The starting design was an antibody Fv directed at argininosuccinate lyase from Devosia, or possibly one domain of it.

Target sequence: MNTIIKGGAAALVLLGSALPVAAEDVYFTLYNESNRSLHYFYASPSNSTSWGPDLLRGGYTLRAGYNGTVTIADDSTECYYDFKFIMGDRSETVVNEINICDLGSYTIYD

Starting design: VH: QVQLQQSGAELVKPGASVKISCKASGYTFTNYFMNWVKQRPGKGLEWIGQIYPEDDEINYNGKFKGKATLTADKSSSTAYMQFSSLTSEDSAVYFCARIPLKPEDTEAYWGQGTTLTVSS VL: DIQMTQTTSSLSASLGDRVSISCRASQDISNELNWYQQKPDGTVKLLIHYTSNLASGVPSRFSGSGFGTDYSLTITNLEQEDIATYFCQQGKKLPLTFGAGTKLEIK

A model of the two together, with the target as the first chain:
Amino acid sequence: MNTIIKGGAAALVLLGSALPVAAEDVYFTLYNESNRSLHYFYASPSNSTSWGPDLLRGGYTLRAGYNGTVTIADDSTECYYDFKFIMGDRSETVVNEINICDLGSYTIYD
Amino acid sequence: QVQLQQSGAELVKPGASVKISCKASGYTFTNYFMNWVKQRPGKGLEWIGQIYPEDDEINYNGKFKGKATLTADKSSSTAYMQFSSLTSEDSAVYFCARIPLKPEDTEAYWGQGTTLTVSS
Amino acid sequence: DIQMTQTTSSLSASLGDRVSISCRASQDISNELNWYQQKPDGTVKLLIHYTSNLASGVPSRFSGSGFGTDYSLTITNLEQEDIATYFCQQGKKLPLTFGAGTKLEIK
Repeated sequence: MNTIIKGGAAALVLLGSALPVAAEDVYFTLYNESNRSLHYFYASPSNSTSWGPDLLRGGYTLRAGYNGTVTIADDSTECYYDFKFIMGDRSETVVNEINICDLGSYTIYD
Repeated sequence: QVQLQQSGAELVKPGASVKISCKASGYTFTNYFMNWVKQRPGKGLEWIGQIYPEDDEINYNGKFKGKATLTADKSSSTAYMQFSSLTSEDSAVYFCARIPLKPEDTEAYWGQGTTLTVSS
Repeated sequence: DIQMTQTTSSLSASLGDRVSISCRASQDISNELNWYQQKPDGTVKLLIHYTSNLASGVPSRFSGSGFGTDYSLTITNLEQEDIATYFCQQGKKLPLTFGAGTKLEIK
């Protein structure tokens, strides 16, 4: 609300909408519709200068034609993230400015 | 403690086939690529290829396609490399290796090497 | 394929010296460079991964640096146990490729 209106009424309106938004984990489905296995997946806020750790923990890979649930639990409140995918043949794809707050799924293509 | 134990030295005639083994212990065999590397005196190190034992995903150096065949046995944690139609150019020391491929990997492991001699 | 060039094939130095070994890639490898030590008995171990990260159990007198196509391994306070051949290896693209090696000798 950009400072629009009256003193007392504005305070009541803000009470309903002013609850702090905790940093919540973000979940989405990742589909691999490429012809290669996904071996490494990095995601970080677009305003970050570092990638952080691989999200495919414990040596997990996402085979061609399969899908899995991704959890982003880095305590950030940012919505815009950069993704980096590294396939089993070492080919790399970077996609910038993905709105993960609106994301139900994401699909990797060839 | 991680160990890659390779099979022993081989002396073979041209045209033969050979299968070299690499038994892994001390880590989860299926979670990492196993690499194979050739070393000839004066020629340095050449990467042959790699296998991902969980699903048998294989990447070959094109120079070795049709020459080397990589396999893995998950139940015995053993990787294999088979050569066919051997020539004197195949005489070398061959290593299996787990090579770090991402920034957070801090570990590499190399087998002791297997000497292959192809002699008429 | 990415070619890895170590222009110095052998290097002689004295105990206690500081030496540097250069490695150049034919294209940008984005710091995806490892250094290995091969002892005279043929055993190979990792020294440095991802340009500058010291591998477990490797003495702090080893260090790595570089950017883009140009990389180096530095050894300070050279010791007798450092007699070995040193290889660089890029991990950016398949096939993985190695430098030809630099043999370090103590004079």

Residues are numbered sequentially along each chain, not by an antibody scheme. The structures were computed rather than measured, and so were the outcomes, which came from comparing predicted interfaces.

The Fv sat across several target strands and their adjoining loops. Heavy-chain F33, Y52 and E57 gathered around target H39, while heavy-chain E54 and D55 met target R63. CDR-H3 reached target Y40, D54 and R90. The light chain lay over target D89, R90 and E92, forming salt bridges through its E32 and K92.

## Heavy-chain F33D

F33D was predicted to destabilize the complex severely. The phenylalanine had rested against target H39 and G88, and with aspartate the Fv could not be placed reliably. A short, charged side chain was probably a poor substitute for a broad nonpolar ring.

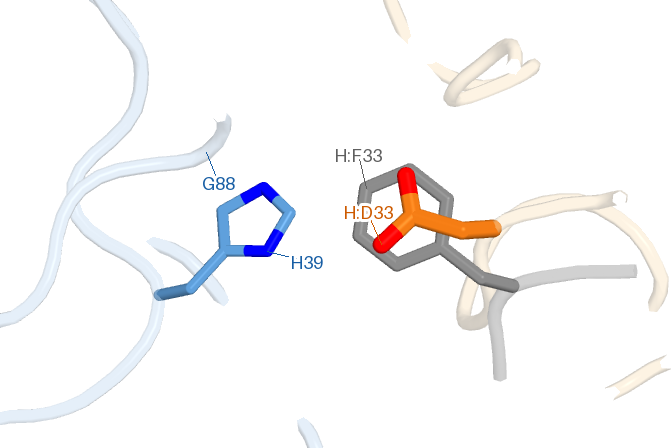
Heavy-chain F33D is shown near target H39 and G88, with the old side chain gray, the new one orange and target residues blue. These views use one predicted model apiece and draw its polar contacts as dashes; the text counts only contacts that most of the models share.

## Heavy-chain N31R

N31R outperformed the starting design in silico and was carried forward. The asparagine had touched target G59 and hydrogen-bonded to the backbone of G58. Arginine gave up that bond but lay against both G59 and Y60, suggesting that longer reach along this target loop was worth more.

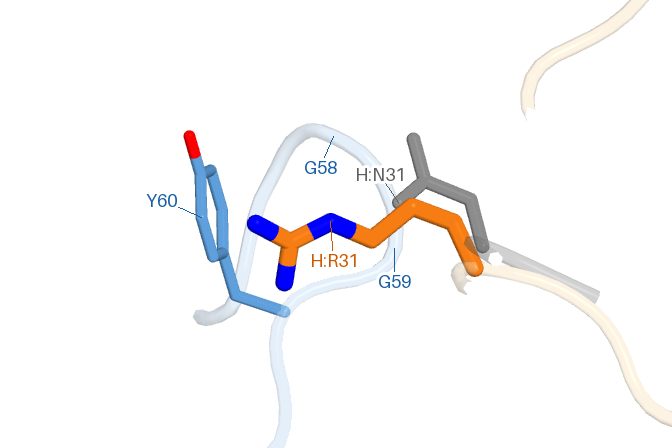
Heavy-chain N31R is shown with target G58, G59 and Y60.

## Heavy-chain F33N/E57T/L101D

The variant F33N/E57T/L101D underperformed by a wide margin in silico. Heavy-chain N33 lost the ring's contacts and only grazed target Y40. Heavy-chain T57 touched target H39 and G88 without glutamate's hydrogen bond, and heavy-chain D101 traded a backbone bond to target R90 for a bond to Y40. Salt bridges from heavy-chain D55 and light-chain E32 also disappeared. Losing the ring may have mattered, but no edit could be singled out.

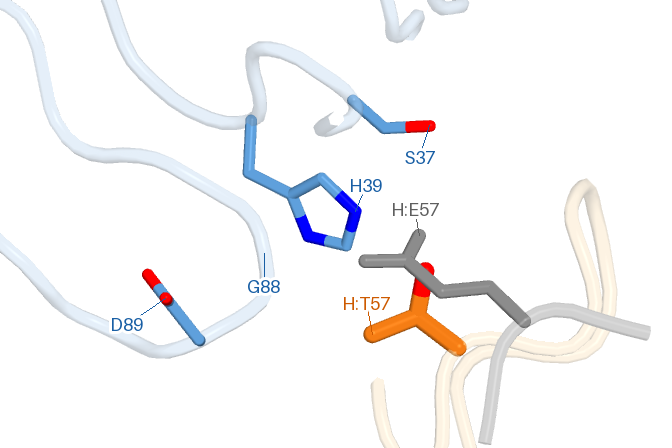
Heavy-chain E57T is shown with target S37, H39, G88 and D89.

## Heavy-chain R31G

With R31G, the variant underperformed the best design so far in silico. Glycine lost target Y60 and made only glancing contact with G59. This supported the inference that arginine helped by covering the loop with its long side chain.

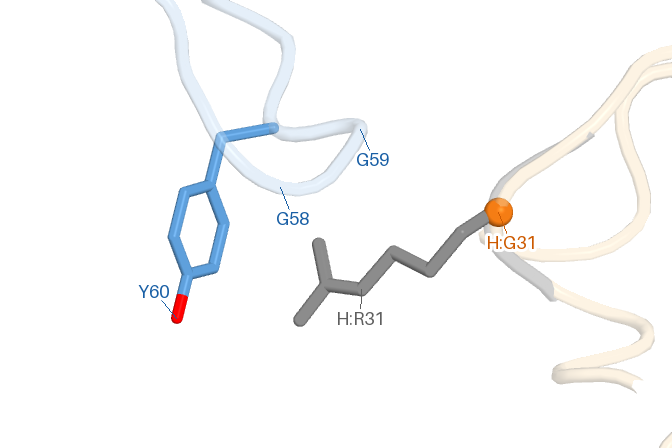
Heavy-chain R31G is shown beside target G58, G59 and Y60.

## Heavy-chain E57Y

E57Y was predicted to be strongly destabilizing. The glutamate had lain against target H39 and hydrogen-bonded to it, whereas the tyrosine variant yielded no dependable binding arrangement. A bulky, rigid ring may not have fitted where a flexible carboxylate had met the histidine.

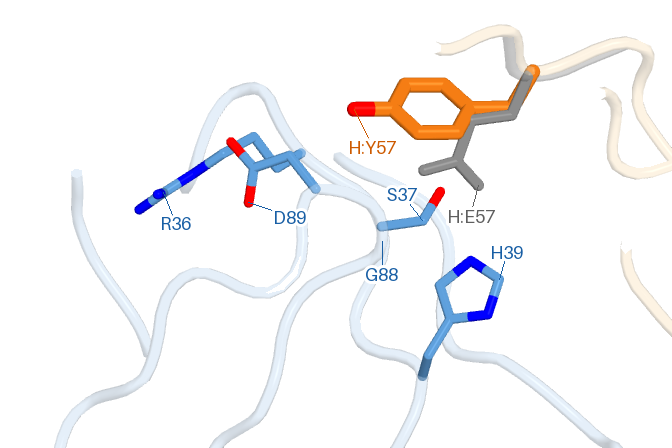
Heavy-chain E57Y is overlaid on the earlier design's pose, with target R36, S37, H39, G88 and D89.

## Heavy-chain L101F

L101F was predicted to stabilize the complex, and the variant became the best design so far. Leucine had engaged target R90 through its backbone, while phenylalanine spread over target H39, Y40, I86, G88 and R90. Heavy-chain P100 now supplied a backbone bond to R90, although heavy-chain E54 lost its salt bridge to target R63. The ring probably suited this patch of aromatic and aliphatic surfaces by filling it more completely.

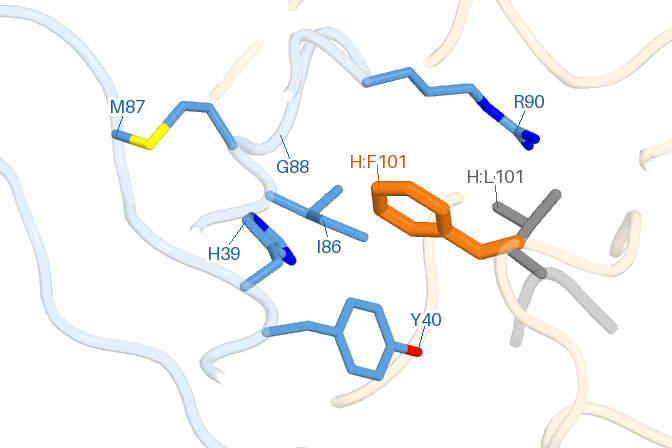
Heavy-chain L101F is shown among target H39, Y40, I86, M87, G88 and R90.

## Light-chain L94E

The L94E variant fell far short in silico. Leucine had leaned on target D89 and R90, but glutamate kept only D89 and made no salt bridge to the arginine. Replacing nonpolar packing with a negative charge beside an aspartate was the likely cost.

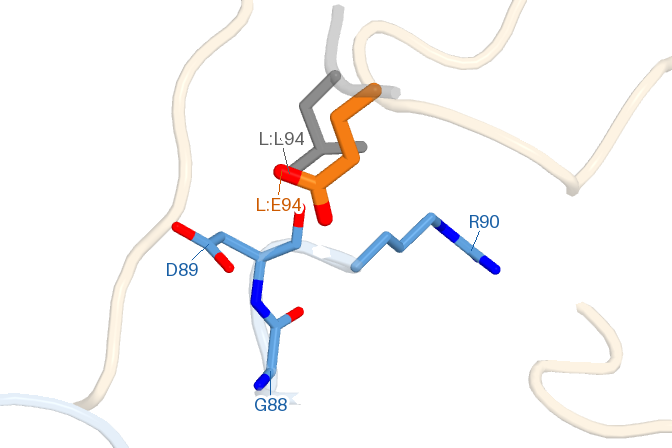
Light-chain L94E is shown with target G88, D89 and R90.

## Light-chain T51A

T51A left the predicted stability essentially unchanged and was not kept. Neither threonine nor alanine at this CDR-L2 position made lasting contact with the target, so the interface had little to gain or lose.

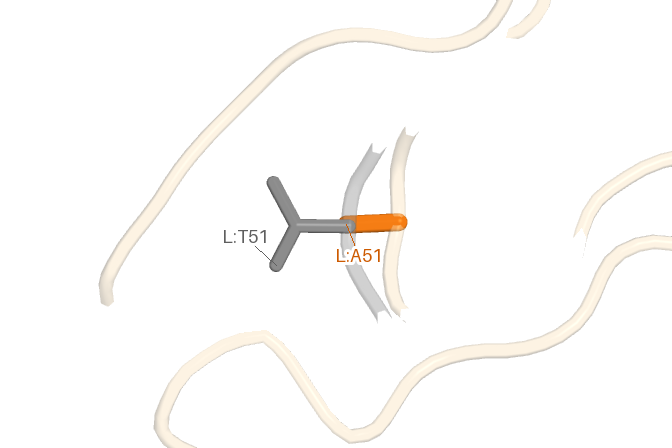
Light-chain T51A is shown, with no target residue close enough to draw.

## Heavy-chain E54D

E54D performed on a par with the best design so far in silico, and glutamate stayed. The aspartate formed a salt bridge with target R63, where the glutamate had lacked a persistent contact. Heavy-chain D55 already paired with that arginine, which may explain why another bridge added little.

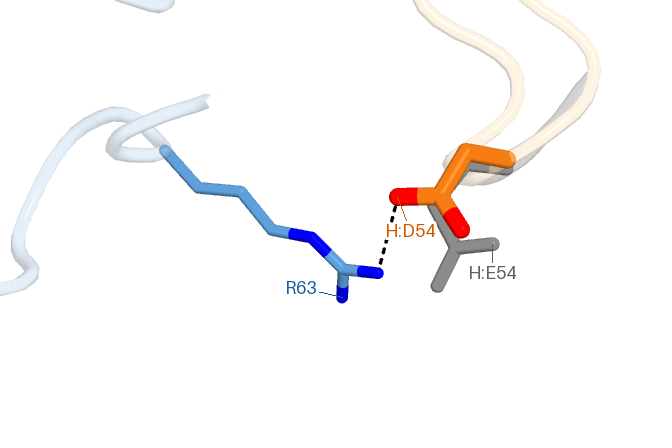
Heavy-chain E54D is shown with target R63.

## Light-chain G91A

A predicted destabilization followed G91A. Both glycine and alanine hydrogen-bonded to target R90 through the backbone, so the contacts did not explain the loss. The added methyl group may have crowded the loop or restricted its shape.

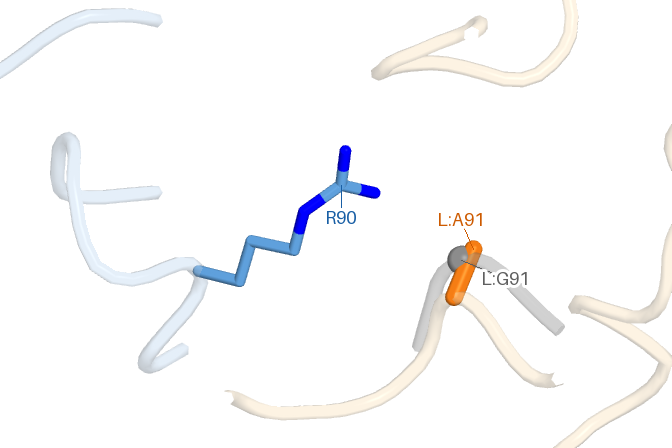
Light-chain G91A is shown beside target R90.

## Heavy-chain D55E/K102E and light-chain E32Y

Together, heavy-chain D55E/K102E and light-chain E32Y outperformed the best design so far in silico, and all were carried forward. The longer heavy-chain E55 kept the salt bridge to target R63 and added hydrogen bonds to S37 and T61. Heavy-chain E102 retained lysine's packing against target Y40 and I86 while also touching and hydrogen-bonding to Y42. Light-chain Y32 made no regular contact, but the edit removed a negative charge near target E92. Each change was plausibly helpful, though their shares could not be separated.

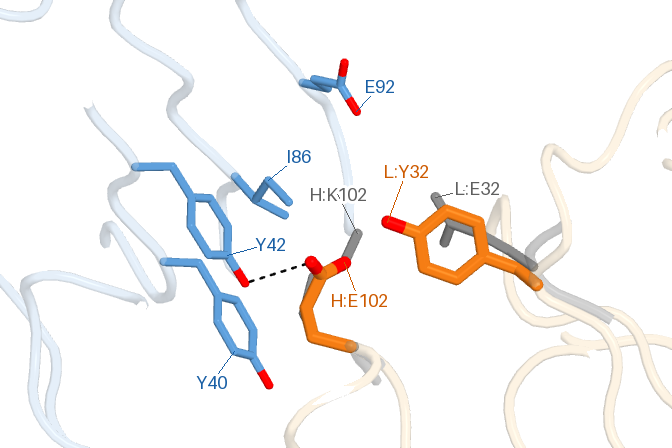
Heavy-chain K102E and light-chain E32Y are shown with target Y40, Y42, I86 and E92.

## Heavy-chain F33V and light-chain G91Q/L96V

Combining heavy-chain F33V with light-chain G91Q/L96V was predicted to destabilize the complex greatly. Heavy-chain V33 no longer reached target H39 or G88, and heavy-chain Y52 lost its bond to the target G59 backbone. Light-chain Q91 preserved the backbone bond to target R90, while light-chain V96 lost leucine's faint contact with it. Edits at heavy-chain 33 and light-chain 91 had each fared poorly alone, so either position could have contributed.

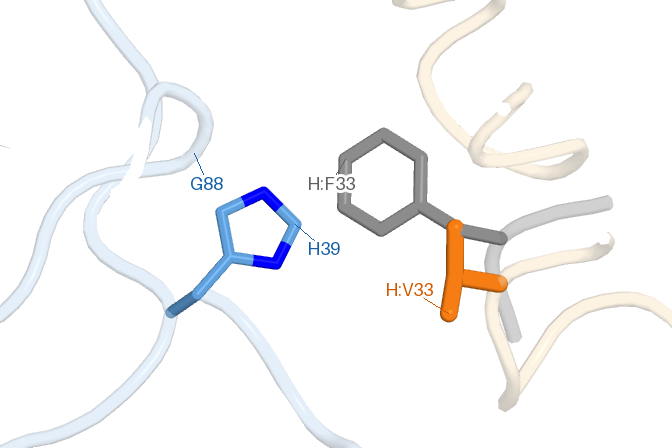
Heavy-chain F33V is shown with target H39 and G88.

## Heavy-chain D105E

D105E made no appreciable difference in silico and was not adopted. Both acids lay against target Y40 and hydrogen-bonded to it. The site apparently tolerated an extra methylene group while the carboxylate still met the tyrosine.

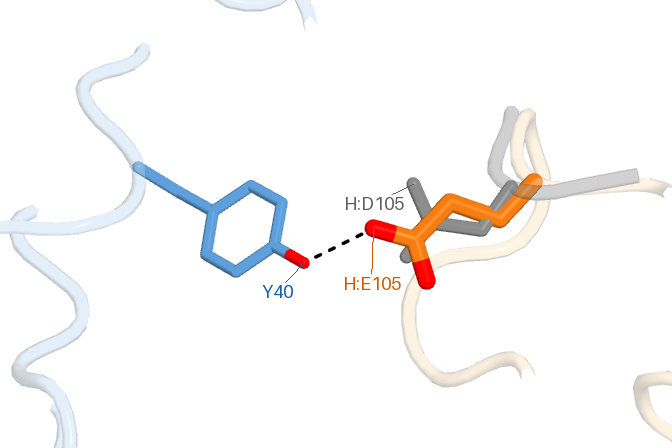
Heavy-chain D105E is shown beside target Y40.

## Heavy-chain R31S/E102K and light-chain K92V

Heavy-chain R31S/E102K with light-chain K92V underperformed badly in silico. Heavy-chain S31 lost target Y60 and merely brushed G59. Heavy-chain K102 kept its packing, but lost the bond to target Y42 and brought a positive charge near target K84. Light-chain V92 gave up the salt bridge to target E92. Reduced loop coverage and poorer charge matching may both have contributed.

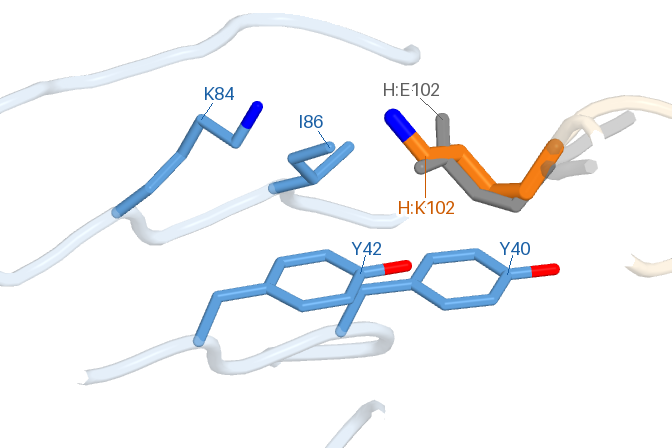
Heavy-chain E102K is shown with target Y40, Y42, K84 and I86.

## Heavy-chain F33L

For F33L, the prediction was a large loss of stability. Leucine only skimmed target H39 and R90 and did not reach G88, while heavy-chain E57 lost its packing against H39. Since leucine is also nonpolar, this single edit suggested that the site needed the size and flat shape of the ring as well.

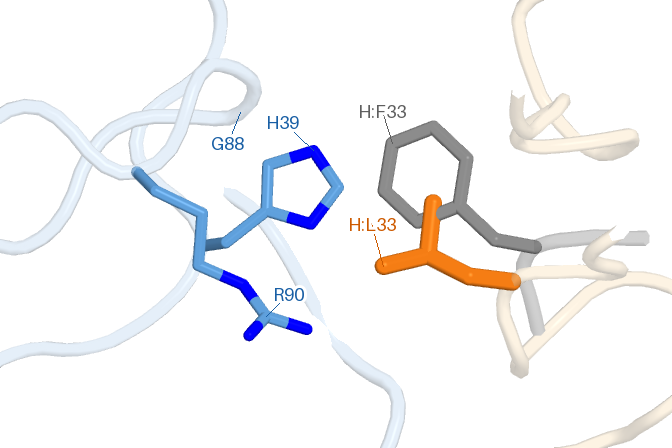
Heavy-chain F33L is shown with target H39, G88 and R90.

## Heavy-chain Y32D/E57Q and light-chain G91E

The variant carrying heavy-chain Y32D/E57Q and light-chain G91E was predicted to form a much less stable complex. Heavy-chain D32 lost tyrosine's contact with target G59, and heavy-chain Q57 left target H39 for G88. Light-chain E91 gained a salt bridge to target R90, but the Fv shifted and heavy-chain F33 lost G88. The new ion pair evidently did not compensate for the combined disruption.

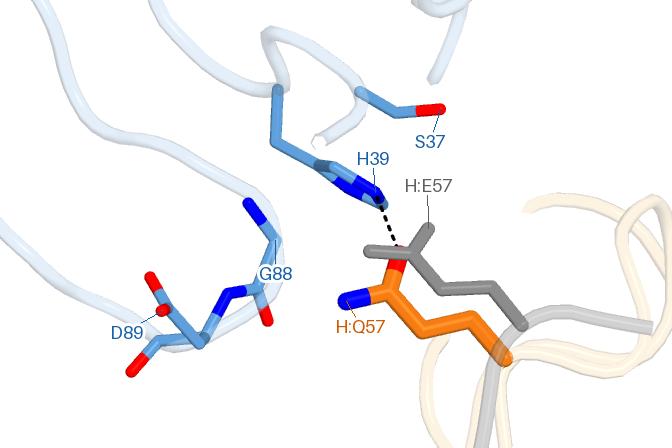
Heavy-chain E57Q is shown with target S37, H39, G88 and D89.

## Heavy-chain E102I/D105L and light-chain L94V

In silico, heavy-chain E102I/D105L with light-chain L94V underperformed the best design so far. Heavy-chain I102 kept only target Y40, and heavy-chain L105 scarcely reached it, so the acids' hydrogen bonds to target Y42 and Y40 were gone. Light-chain V94 retained target D89 but lost R90. The tyrosines may have preferred polar partners, although the shorter light-chain residue could also have been responsible.

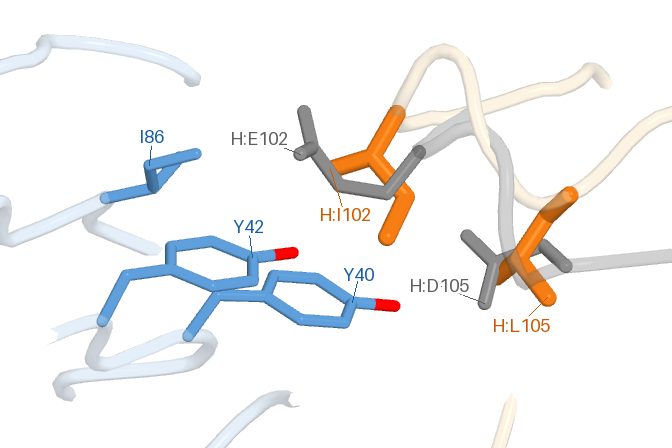
Heavy-chain E102I/D105L is shown with target Y40, Y42 and I86.

## Heavy-chain E55Y

E55Y was predicted to destabilize the complex. Tyrosine lay against target S37 and R63 and still hydrogen-bonded to T61, but lost glutamate's bond to S37 and its salt bridge to R63. Farther away, heavy-chain E104 lost target Y42. Packing against the arginine seemed an inadequate replacement for pairing with its charge.

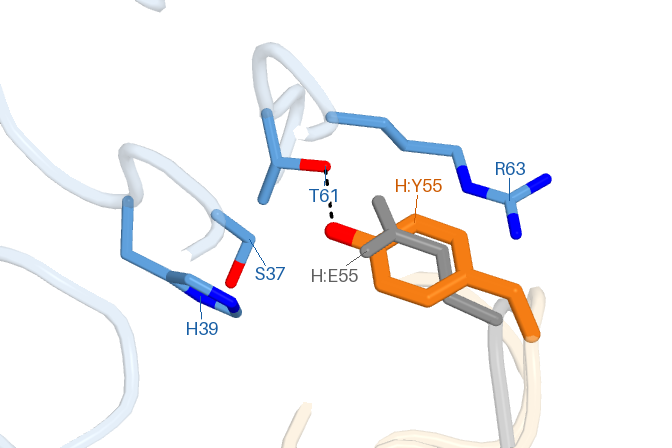
Heavy-chain E55Y is shown with target S37, H39, T61 and R63.

## What the target wants from a binder

The best design overall carried heavy-chain N31R/D55E/L101F/K102E and light-chain E32Y. It far outperformed the starting design in silico, and its interface was predicted with confidence.

Final design: VH: QVQLQQSGAELVKPGASVKISCKASGYTFTRYFMNWVKQRPGKGLEWIGQIYPEEDEINYNGKFKGKATLTADKSSSTAYMQFSSLTSEDSAVYFCARIPFEPEDTEAYWGQGTTLTVSS VL: DIQMTQTTSSLSASLGDRVSISCRASQDISNYLNWYQQKPDGTVKLLIHYTSNLASGVPSRFSGSGFGTDYSLTITNLEQEDIATYFCQQGKKLPLTFGAGTKLEIK

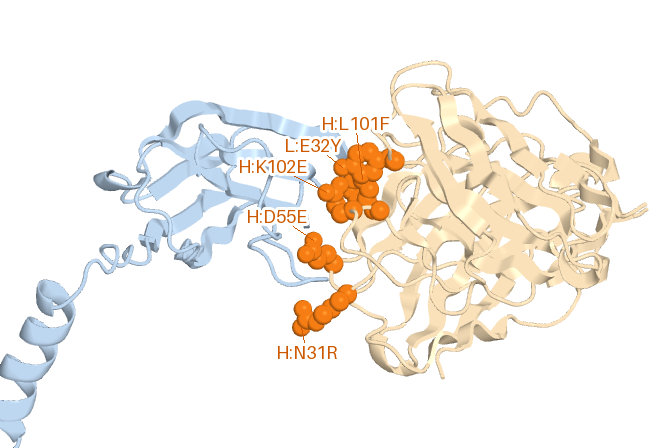
The whole final complex is shown with the target pale blue, the binder pale orange and the side chains that differ from the start as orange spheres.

The predictions favored phenylalanine at heavy-chain 33, against target H39 and G88, and at heavy-chain 101, over target Y40, I86 and R90. They also favored a long side chain, arginine, at heavy-chain 31 along target G59 and Y60.

Around these, the preferred partners were acidic: heavy-chain E55 for target S37, T61 and R63, heavy-chain E57 for target H39, and either acid at heavy-chain 54 and 105. Heavy-chain E102 beside target Y42 was supported only by combined edits, as were light-chain Y32 and the pairing of light-chain K92 with target E92. Near target R90, the light chain did best with glycine at 91 and leucine at 94.

The predictions argued against smaller side chains at heavy-chain 31 or 33, tyrosine at heavy-chain 55 or 57, enlarging light-chain 91, and an acid at light-chain 94. An added salt bridge was not enough in itself to improve predicted binding.